Biochemist: The target is a DUF4219 domain-containing protein from Conoideocrella luteorostrata.

Target sequence: MDHSKSPSSHPSLQGTSNWNQWILIIKKLAVAEGVWQYLDPEAPNRPEFNEPIELIPGLVNPDATSIVDLDADDFKRFDFLTTQYRTRLQGYYRQKKAIASIQRHIILTIGNYYDIMVLEEDVAG

Starting minibinder sequence: MTEAVRRAADIVERAERAGVPLSPADLAELREILRQAEDRIDHDLVHYWVARGMVHSEEMARRAAQ

Structural biologist: All the structures and binding effects we discuss are computed predictions, not measurements.

Biochemist: The first trial makes P24F, L30W and E58D in the binder. P24 and L30, in helix 2, have no steady partner, while E58, in helix 3, hydrogen-bonds to target Y113. What happens?

Structural biologist: The variant ranks lower, so the starting design remains our reference. F24 stays out of contact and W30 reaches target M117, but D58 only grazes Y113. The shorter acid may contribute to the drop, though it isn't tested alone.

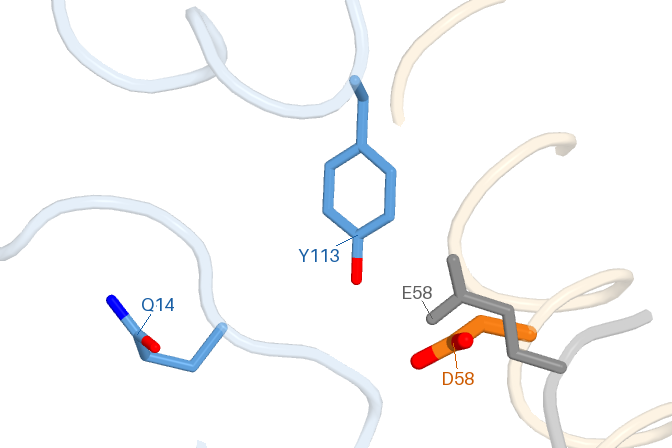
E58D near target Q14 and Y113, with the old side chain gray, the new one orange and target residues blue. Throughout, dashed lines are the polar contacts of just the one model drawn; the discussion ignores those that don't recur across predictions.

Biochemist: Next come I41L, A51L and E58R, all in helix 3. I41 rests against target L39, F49 and I99, A51 against W19 and I110, and E58 bonds to Y113.

Structural biologist: That is a poorer predicted binder. L51 touches more of the target, adding L13, W22 and Y113, but L41 only brushes its neighbours and R58 lacks the hydrogen bond. Those losses may outweigh the gain, or leucine may crowd position 51.

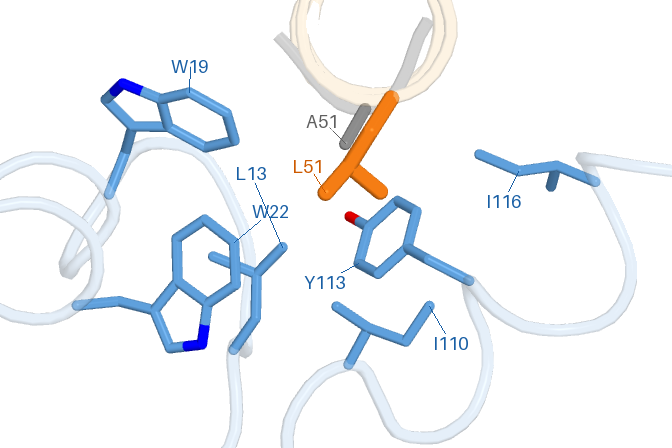
A51L among target L13, W19, W22, I110 and Y113.

Biochemist: What about V50M, E59H and R62S? Of these helix 3 residues, only E59 has a steady partner, target T16.

Structural biologist: It ranks far lower, and the model cannot place the binder reliably. The old contacts don't explain so large a drop.

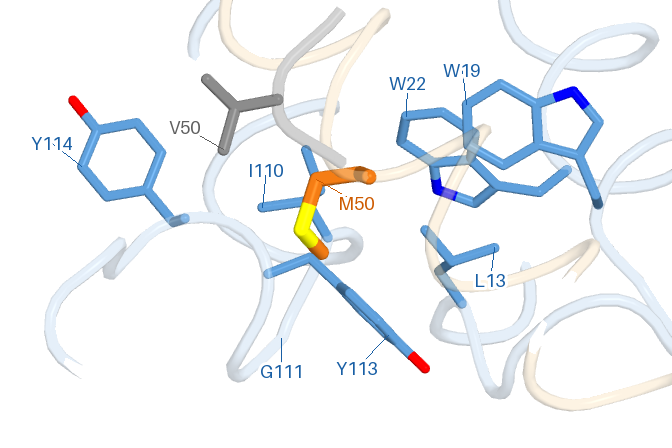
V50M laid onto the reference pose, near target W19, I110 and Y113.

Biochemist: And D42P with E58L? Binder D42 forms a salt bridge with target R46, and E58 has its bond to Y113.

Structural biologist: Predicted binding is far worse, with no trustworthy pose. Neither new side chain can make those polar interactions, and proline, lacking a backbone NH, may also disturb helix 3.

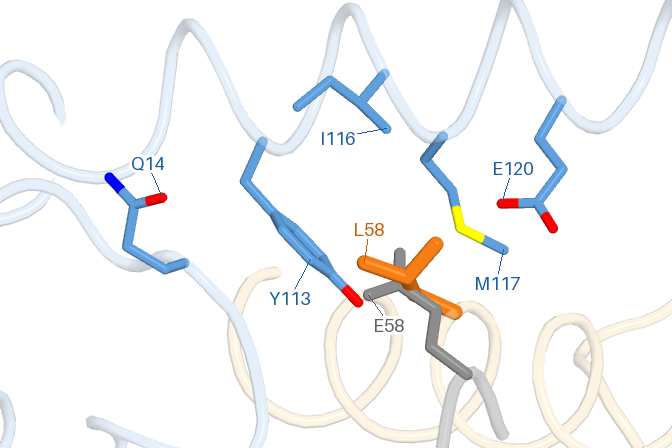
E58L near target Q14, Y113 and M117.

Biochemist: Now S23I, Y48H and A51E. S23 is in a loop with no regular partner. Y48 lies against target W19, I23 and P41, and A51 against W19 and I110.

Structural biologist: This one ranks far lower, and its placement is uncertain. A smaller, more polar ring and a charged side chain probably suit that hydrophobic surface badly.

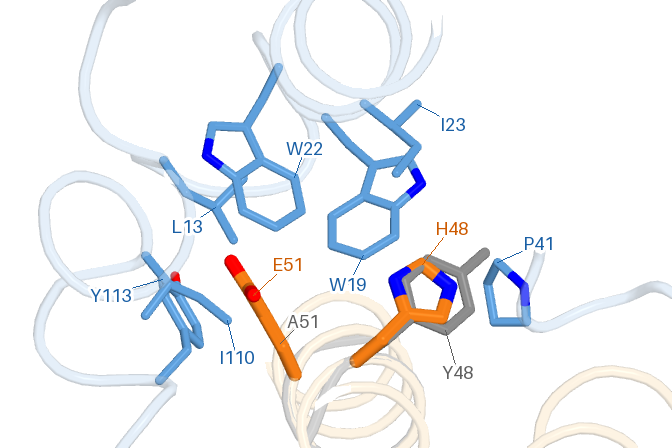
A51E and Y48H laid onto the reference pose, near target W19, I23, P41 and I110.

Biochemist: How do P24D and R31V fare in helix 2? P24 makes no steady contact, while R31 lies along target I116 and M117.

Structural biologist: They are predicted to bind worse. D24 finds no partner, and V31 keeps only M117. Position 31 may need a longer side chain, although an effect of D24 can't be excluded.

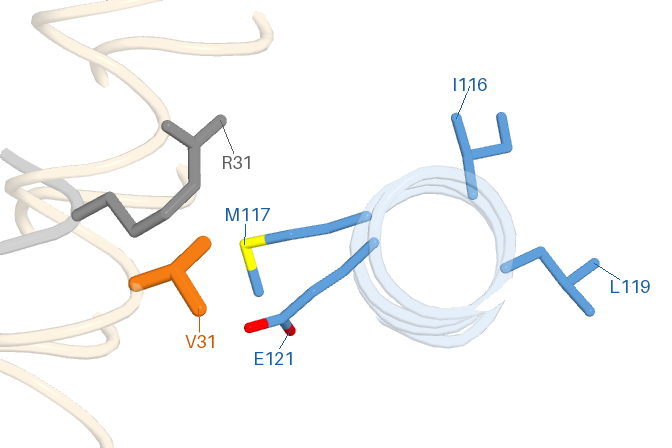
R31V beside target I116 and M117.

Biochemist: Then L45Q and V55P. L45 sits against target L39, P41 and R46, and V55 nestles among L13, G15, T16, W19 and Y113.

Structural biologist: The result is a far poorer predicted binder that finds no convincing pose. Glutamine makes a hydrophobic contact polar, and proline probably kinks the main binding helix. Either could be enough.

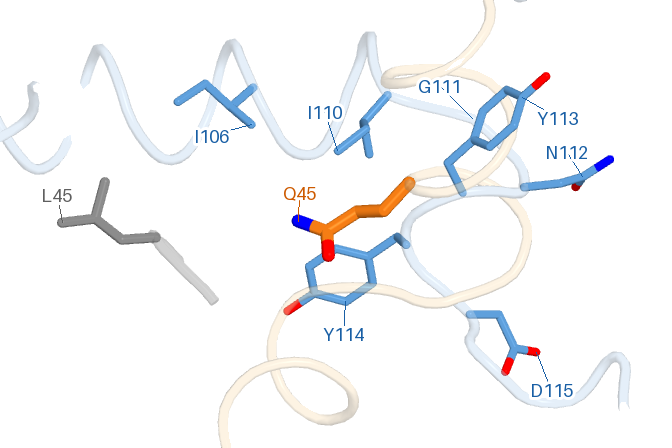
L45Q laid onto the reference pose, with target I106, I110, Y113 and Y114.

Biochemist: What of R40H, H43R and L45I, in helix 3? R40 grazes target Q103, H43 has no steady partner, and L45 meets L39, P41 and R46.

Structural biologist: The variant ranks higher and becomes the reference. R43 hydrogen-bonds to Q103, H40 lightly touches I99, A100 and Q103, and I45 keeps leucine's partners. Arginine's long reach to that amide is a plausible benefit, but the three mutations share the credit.

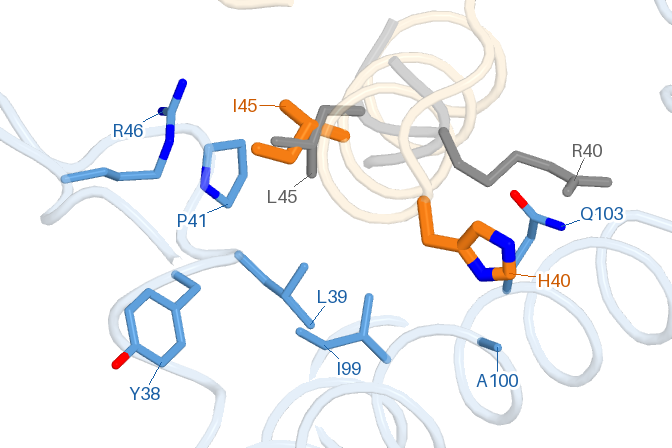
L45I and R40H with target L39, P41, R46, I99 and Q103.

Biochemist: From there, take Y48E and A51Y. Y48 covers target W19, I23 and P41 and here hydrogen-bonds to E42. A51 touches W19 and W22.

Structural biologist: It ranks far lower, without a dependable pose. Glutamate removes the ring and would bring negative charge near target E42, while tyrosine may be too large for alanine's space.

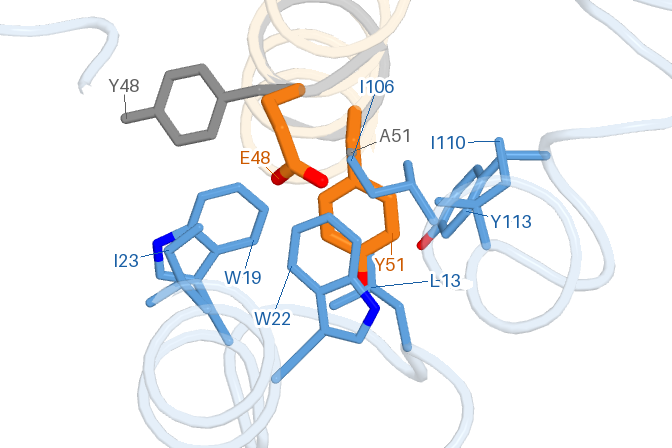
A51Y and Y48E laid onto the reference pose, near target W19, W22, I23 and I110.

Biochemist: And H47R, V55Q and E59S? In helix 3, H47 touches target I107, V55 meets L13, G15, T16 and Y113, and E59 contacts T16.

Structural biologist: Together they are predicted to bind far worse. R47 moves to Y114, S59 hardly reaches T16, and Q55 gives up L13 and Y113 while touching W19 and making a backbone hydrogen bond with T16. New bonds to target Q103 also appear, but apparently don't make up for the lost hydrophobic fit.

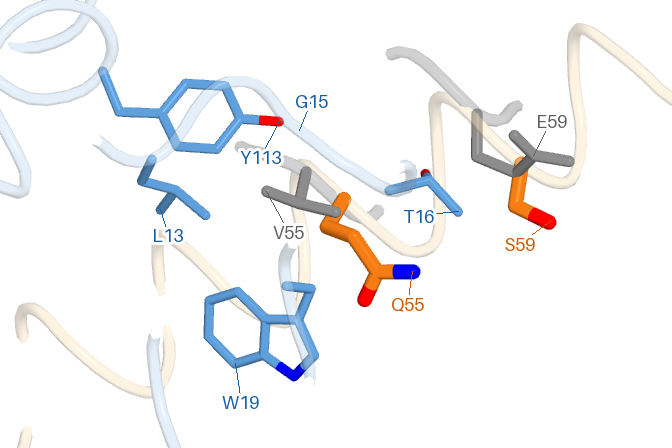
V55Q and E59S near target L13, G15, T16, W19 and Y113.

Biochemist: Suppose we make H40F and V55I. H40 skims target I99, A100 and Q103, and V55 occupies that niche by L13 and Y113.

Structural biologist: That ranks far lower. F40 leans on Q103, I55 keeps valine's partners and adds W19, and binder E59 loses T16. These contacts don't explain the size of the drop. The niche may be too tight for isoleucine, or F40 may be responsible.

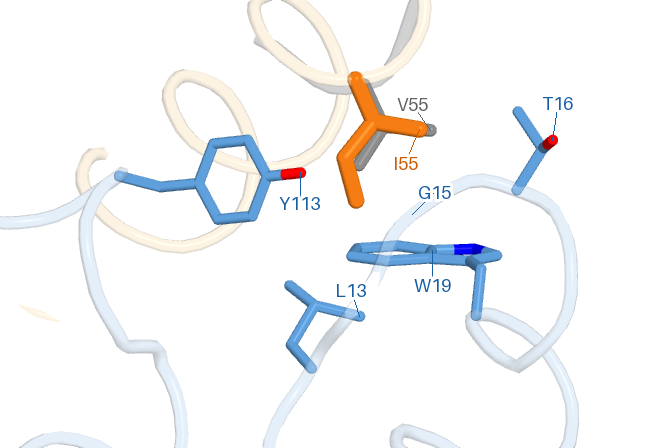
V55I among target L13, G15, T16, W19 and Y113.

Biochemist: Next, R43T and W49L in helix 3. R43 bonds to target Q103, and W49 just brushes P41.

Structural biologist: It's a far poorer predicted binder, and the pose shifts. T43 now meets target F49 and I99, L49 grazes I106 and I110, and binder Y48 loses its bond to E42. The larger original side chains may help hold the helix in register.

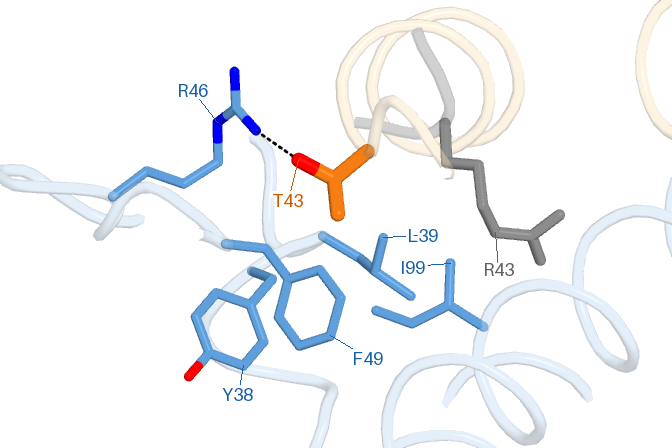
R43T near target F49 and I99, with the old binder laid onto the new pose.

Biochemist: What happens with H47L and M54L? H47 touches target I107, and M54, further along helix 3, lies against Y113, I116 and M117.

Structural biologist: The pair ranks higher and gives us a new reference. L47 spans Q103, I106, I107 and Y114, while L54 keeps Y113 and M117. Binder R31 and H40 gain hydrogen bonds to the M117 backbone and Q103, respectively. Leucine probably suits the largely hydrophobic patch at 47 better than histidine, though it isn't separated from M54L.

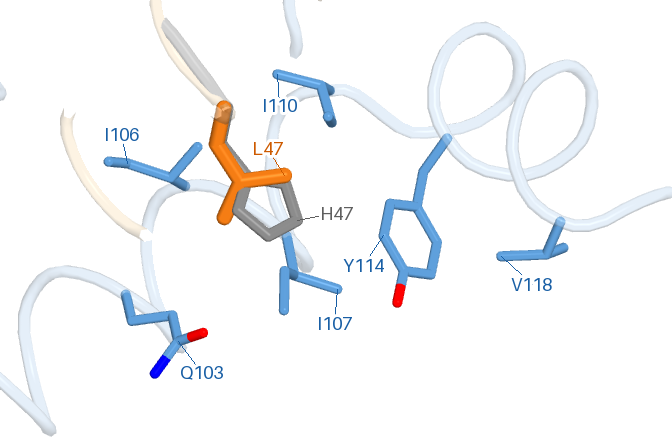
H47L among target Q103, I106, I107 and Y114.

Biochemist: Now A4L, D44A and V50M. A4, in helix 1, has no steady target contact. D44 touches L39, Q103 and I106 and bonds to the Q103 backbone, and V50 meets M117.

Structural biologist: This is predicted to bind better, so all three carry forward. L4 stays off the target, A44 touches only Q103, and M50 keeps M117. Binder H40 and R43 lose their bonds to Q103, while A51 gains I110 and L54 gains I116. Alanine favors helices and may spare the cost of burying a charge. V50M also appeared in a far poorer variant, so its effect there probably came from the accompanying mutations or the context.

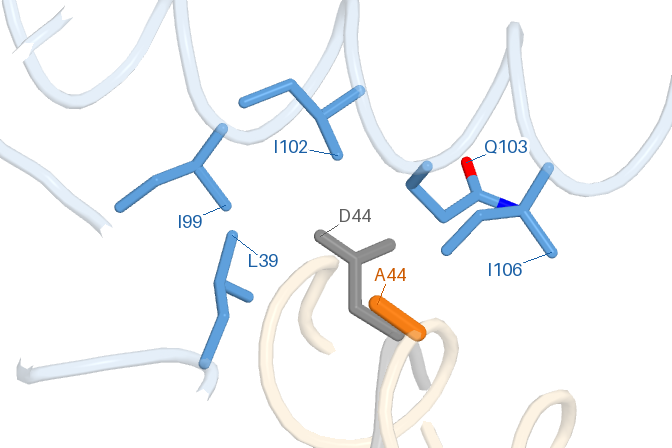
D44A near target L39, Q103 and I106.

Biochemist: How about L34E, A44Q and Y48A? L34, in helix 2, grazes target M117 and V118. A44 touches Q103, and Y48 covers W19, I23 and P41 and bonds to E42.

Structural biologist: It ranks far lower. E34 has no steady partner, Q44 adds I106, and A48 retains only a faint touch on W19. Losing the ring is the likeliest cause, since every variant replacing Y48 fares much worse, albeit always with other mutations.

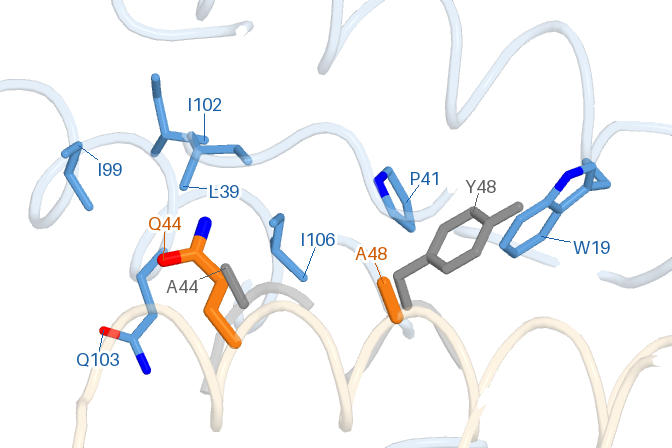
A44Q and Y48A near target W19, P41, Q103 and I106.

Biochemist: And P24V, R31K and M50I? P24 has no regular partner, R31 here bonds to the backbone of target I116, and both R31 and M50 touch M117.

Structural biologist: The ranking is about level, and the reference stays. V24 remains out of contact, and K31 and I50 both keep M117. The backbone bond goes, as does binder L54's contact with I116, so neither looks essential.

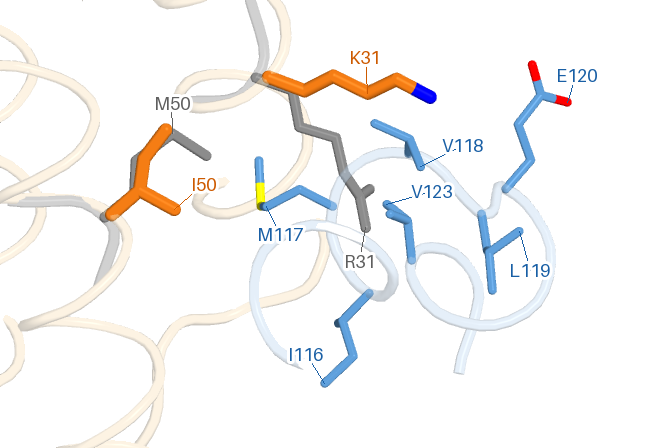
R31K and M50I near target I116 and M117.

Biochemist: Then A44G, W49Y and E58D. A44 touches target Q103, W49 rests on P41, and E58 bonds to Y113.

Structural biologist: That makes a poorer predicted binder. G44 scarcely contacts Q103 and I106, Y49 keeps P41, and this time D58 preserves the hydrogen bond. Binder L47 loses Y114 and A51 loses I110. Glycine may loosen the helix, and a missing bond at 58 cannot be the explanation here.

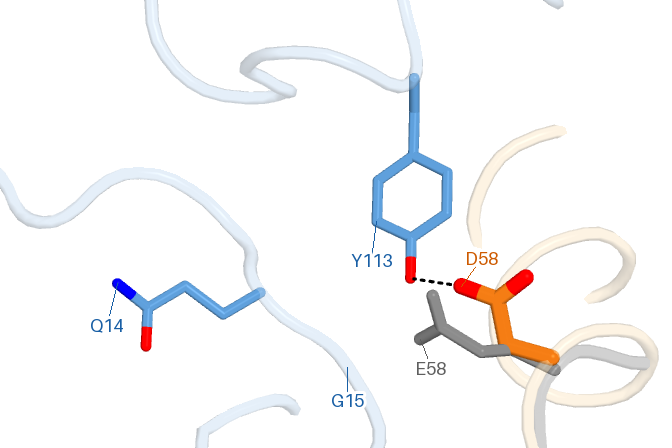
E58D beside target Q14, G15 and Y113.

Biochemist: What about I45L and E59A? I45 sits against target L39, P41 and R46, and E59 touches T16.

Structural biologist: Predicted binding is essentially unchanged, so the reference stands. L45 keeps the same partners, and A59 only skims T16. Position 45 seems to accept either isomer, and E59 appears to add little.

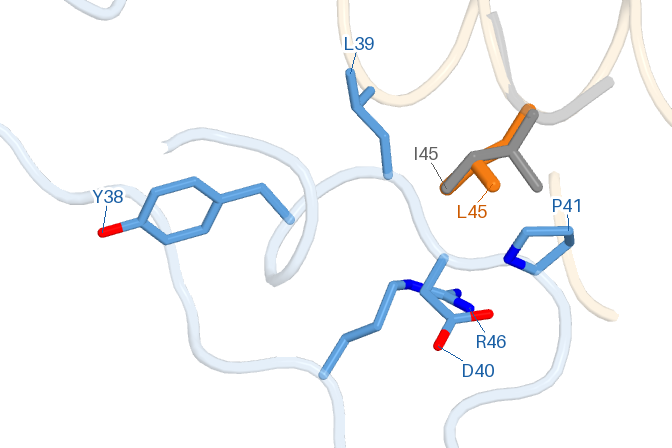
I45L beside target L39, P41 and R46.

Biochemist: Which design is best overall?

Structural biologist: The one carrying A4L, R40H, H43R, D44A, L45I, H47L, V50M and M54L. It ranks far higher than the start, and its interface is predicted with confidence.

Final sequence: MTELVRRAADIVERAERAGVPLSPADLAELREILRQAEDHIDRAIVLYWMARGLVHSEEMARRAAQ

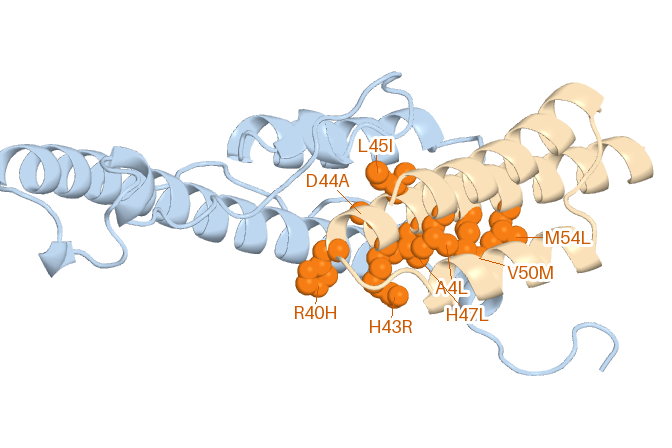
The final complex, with the target pale blue, the binder pale orange and side chains that differ from the start as orange spheres.

Biochemist: So what does this target want from a binder?

Structural biologist: With the caution that no mutation is tested alone, the predictions favor an unbroken helix 3 with a closely fitting hydrophobic face. Binder I41 and isoleucine or leucine at 45 cover the target patch around L39. Y48 lays its ring against W19, I23 and P41, with a small A51 beside W19 and a compact V55 between L13 and Y113. Leucines at 47 and 54, with methionine or isoleucine at 50, cover the stretch from I106 to M117, and alanine suits 44.

Around that core, the best design pairs binder R52 with target E42 and E58 with Y113, sets H40 and R43 against Q103 and W49 against P41, and reaches M117 with a long side chain at 31. The predictions argue against proline or glycine in helix 3, replacing Y48, bulk or charge at 51, and polar residues at 45 or 55. Extra contacts or hydrogen bonds alone don't ensure better predicted binding.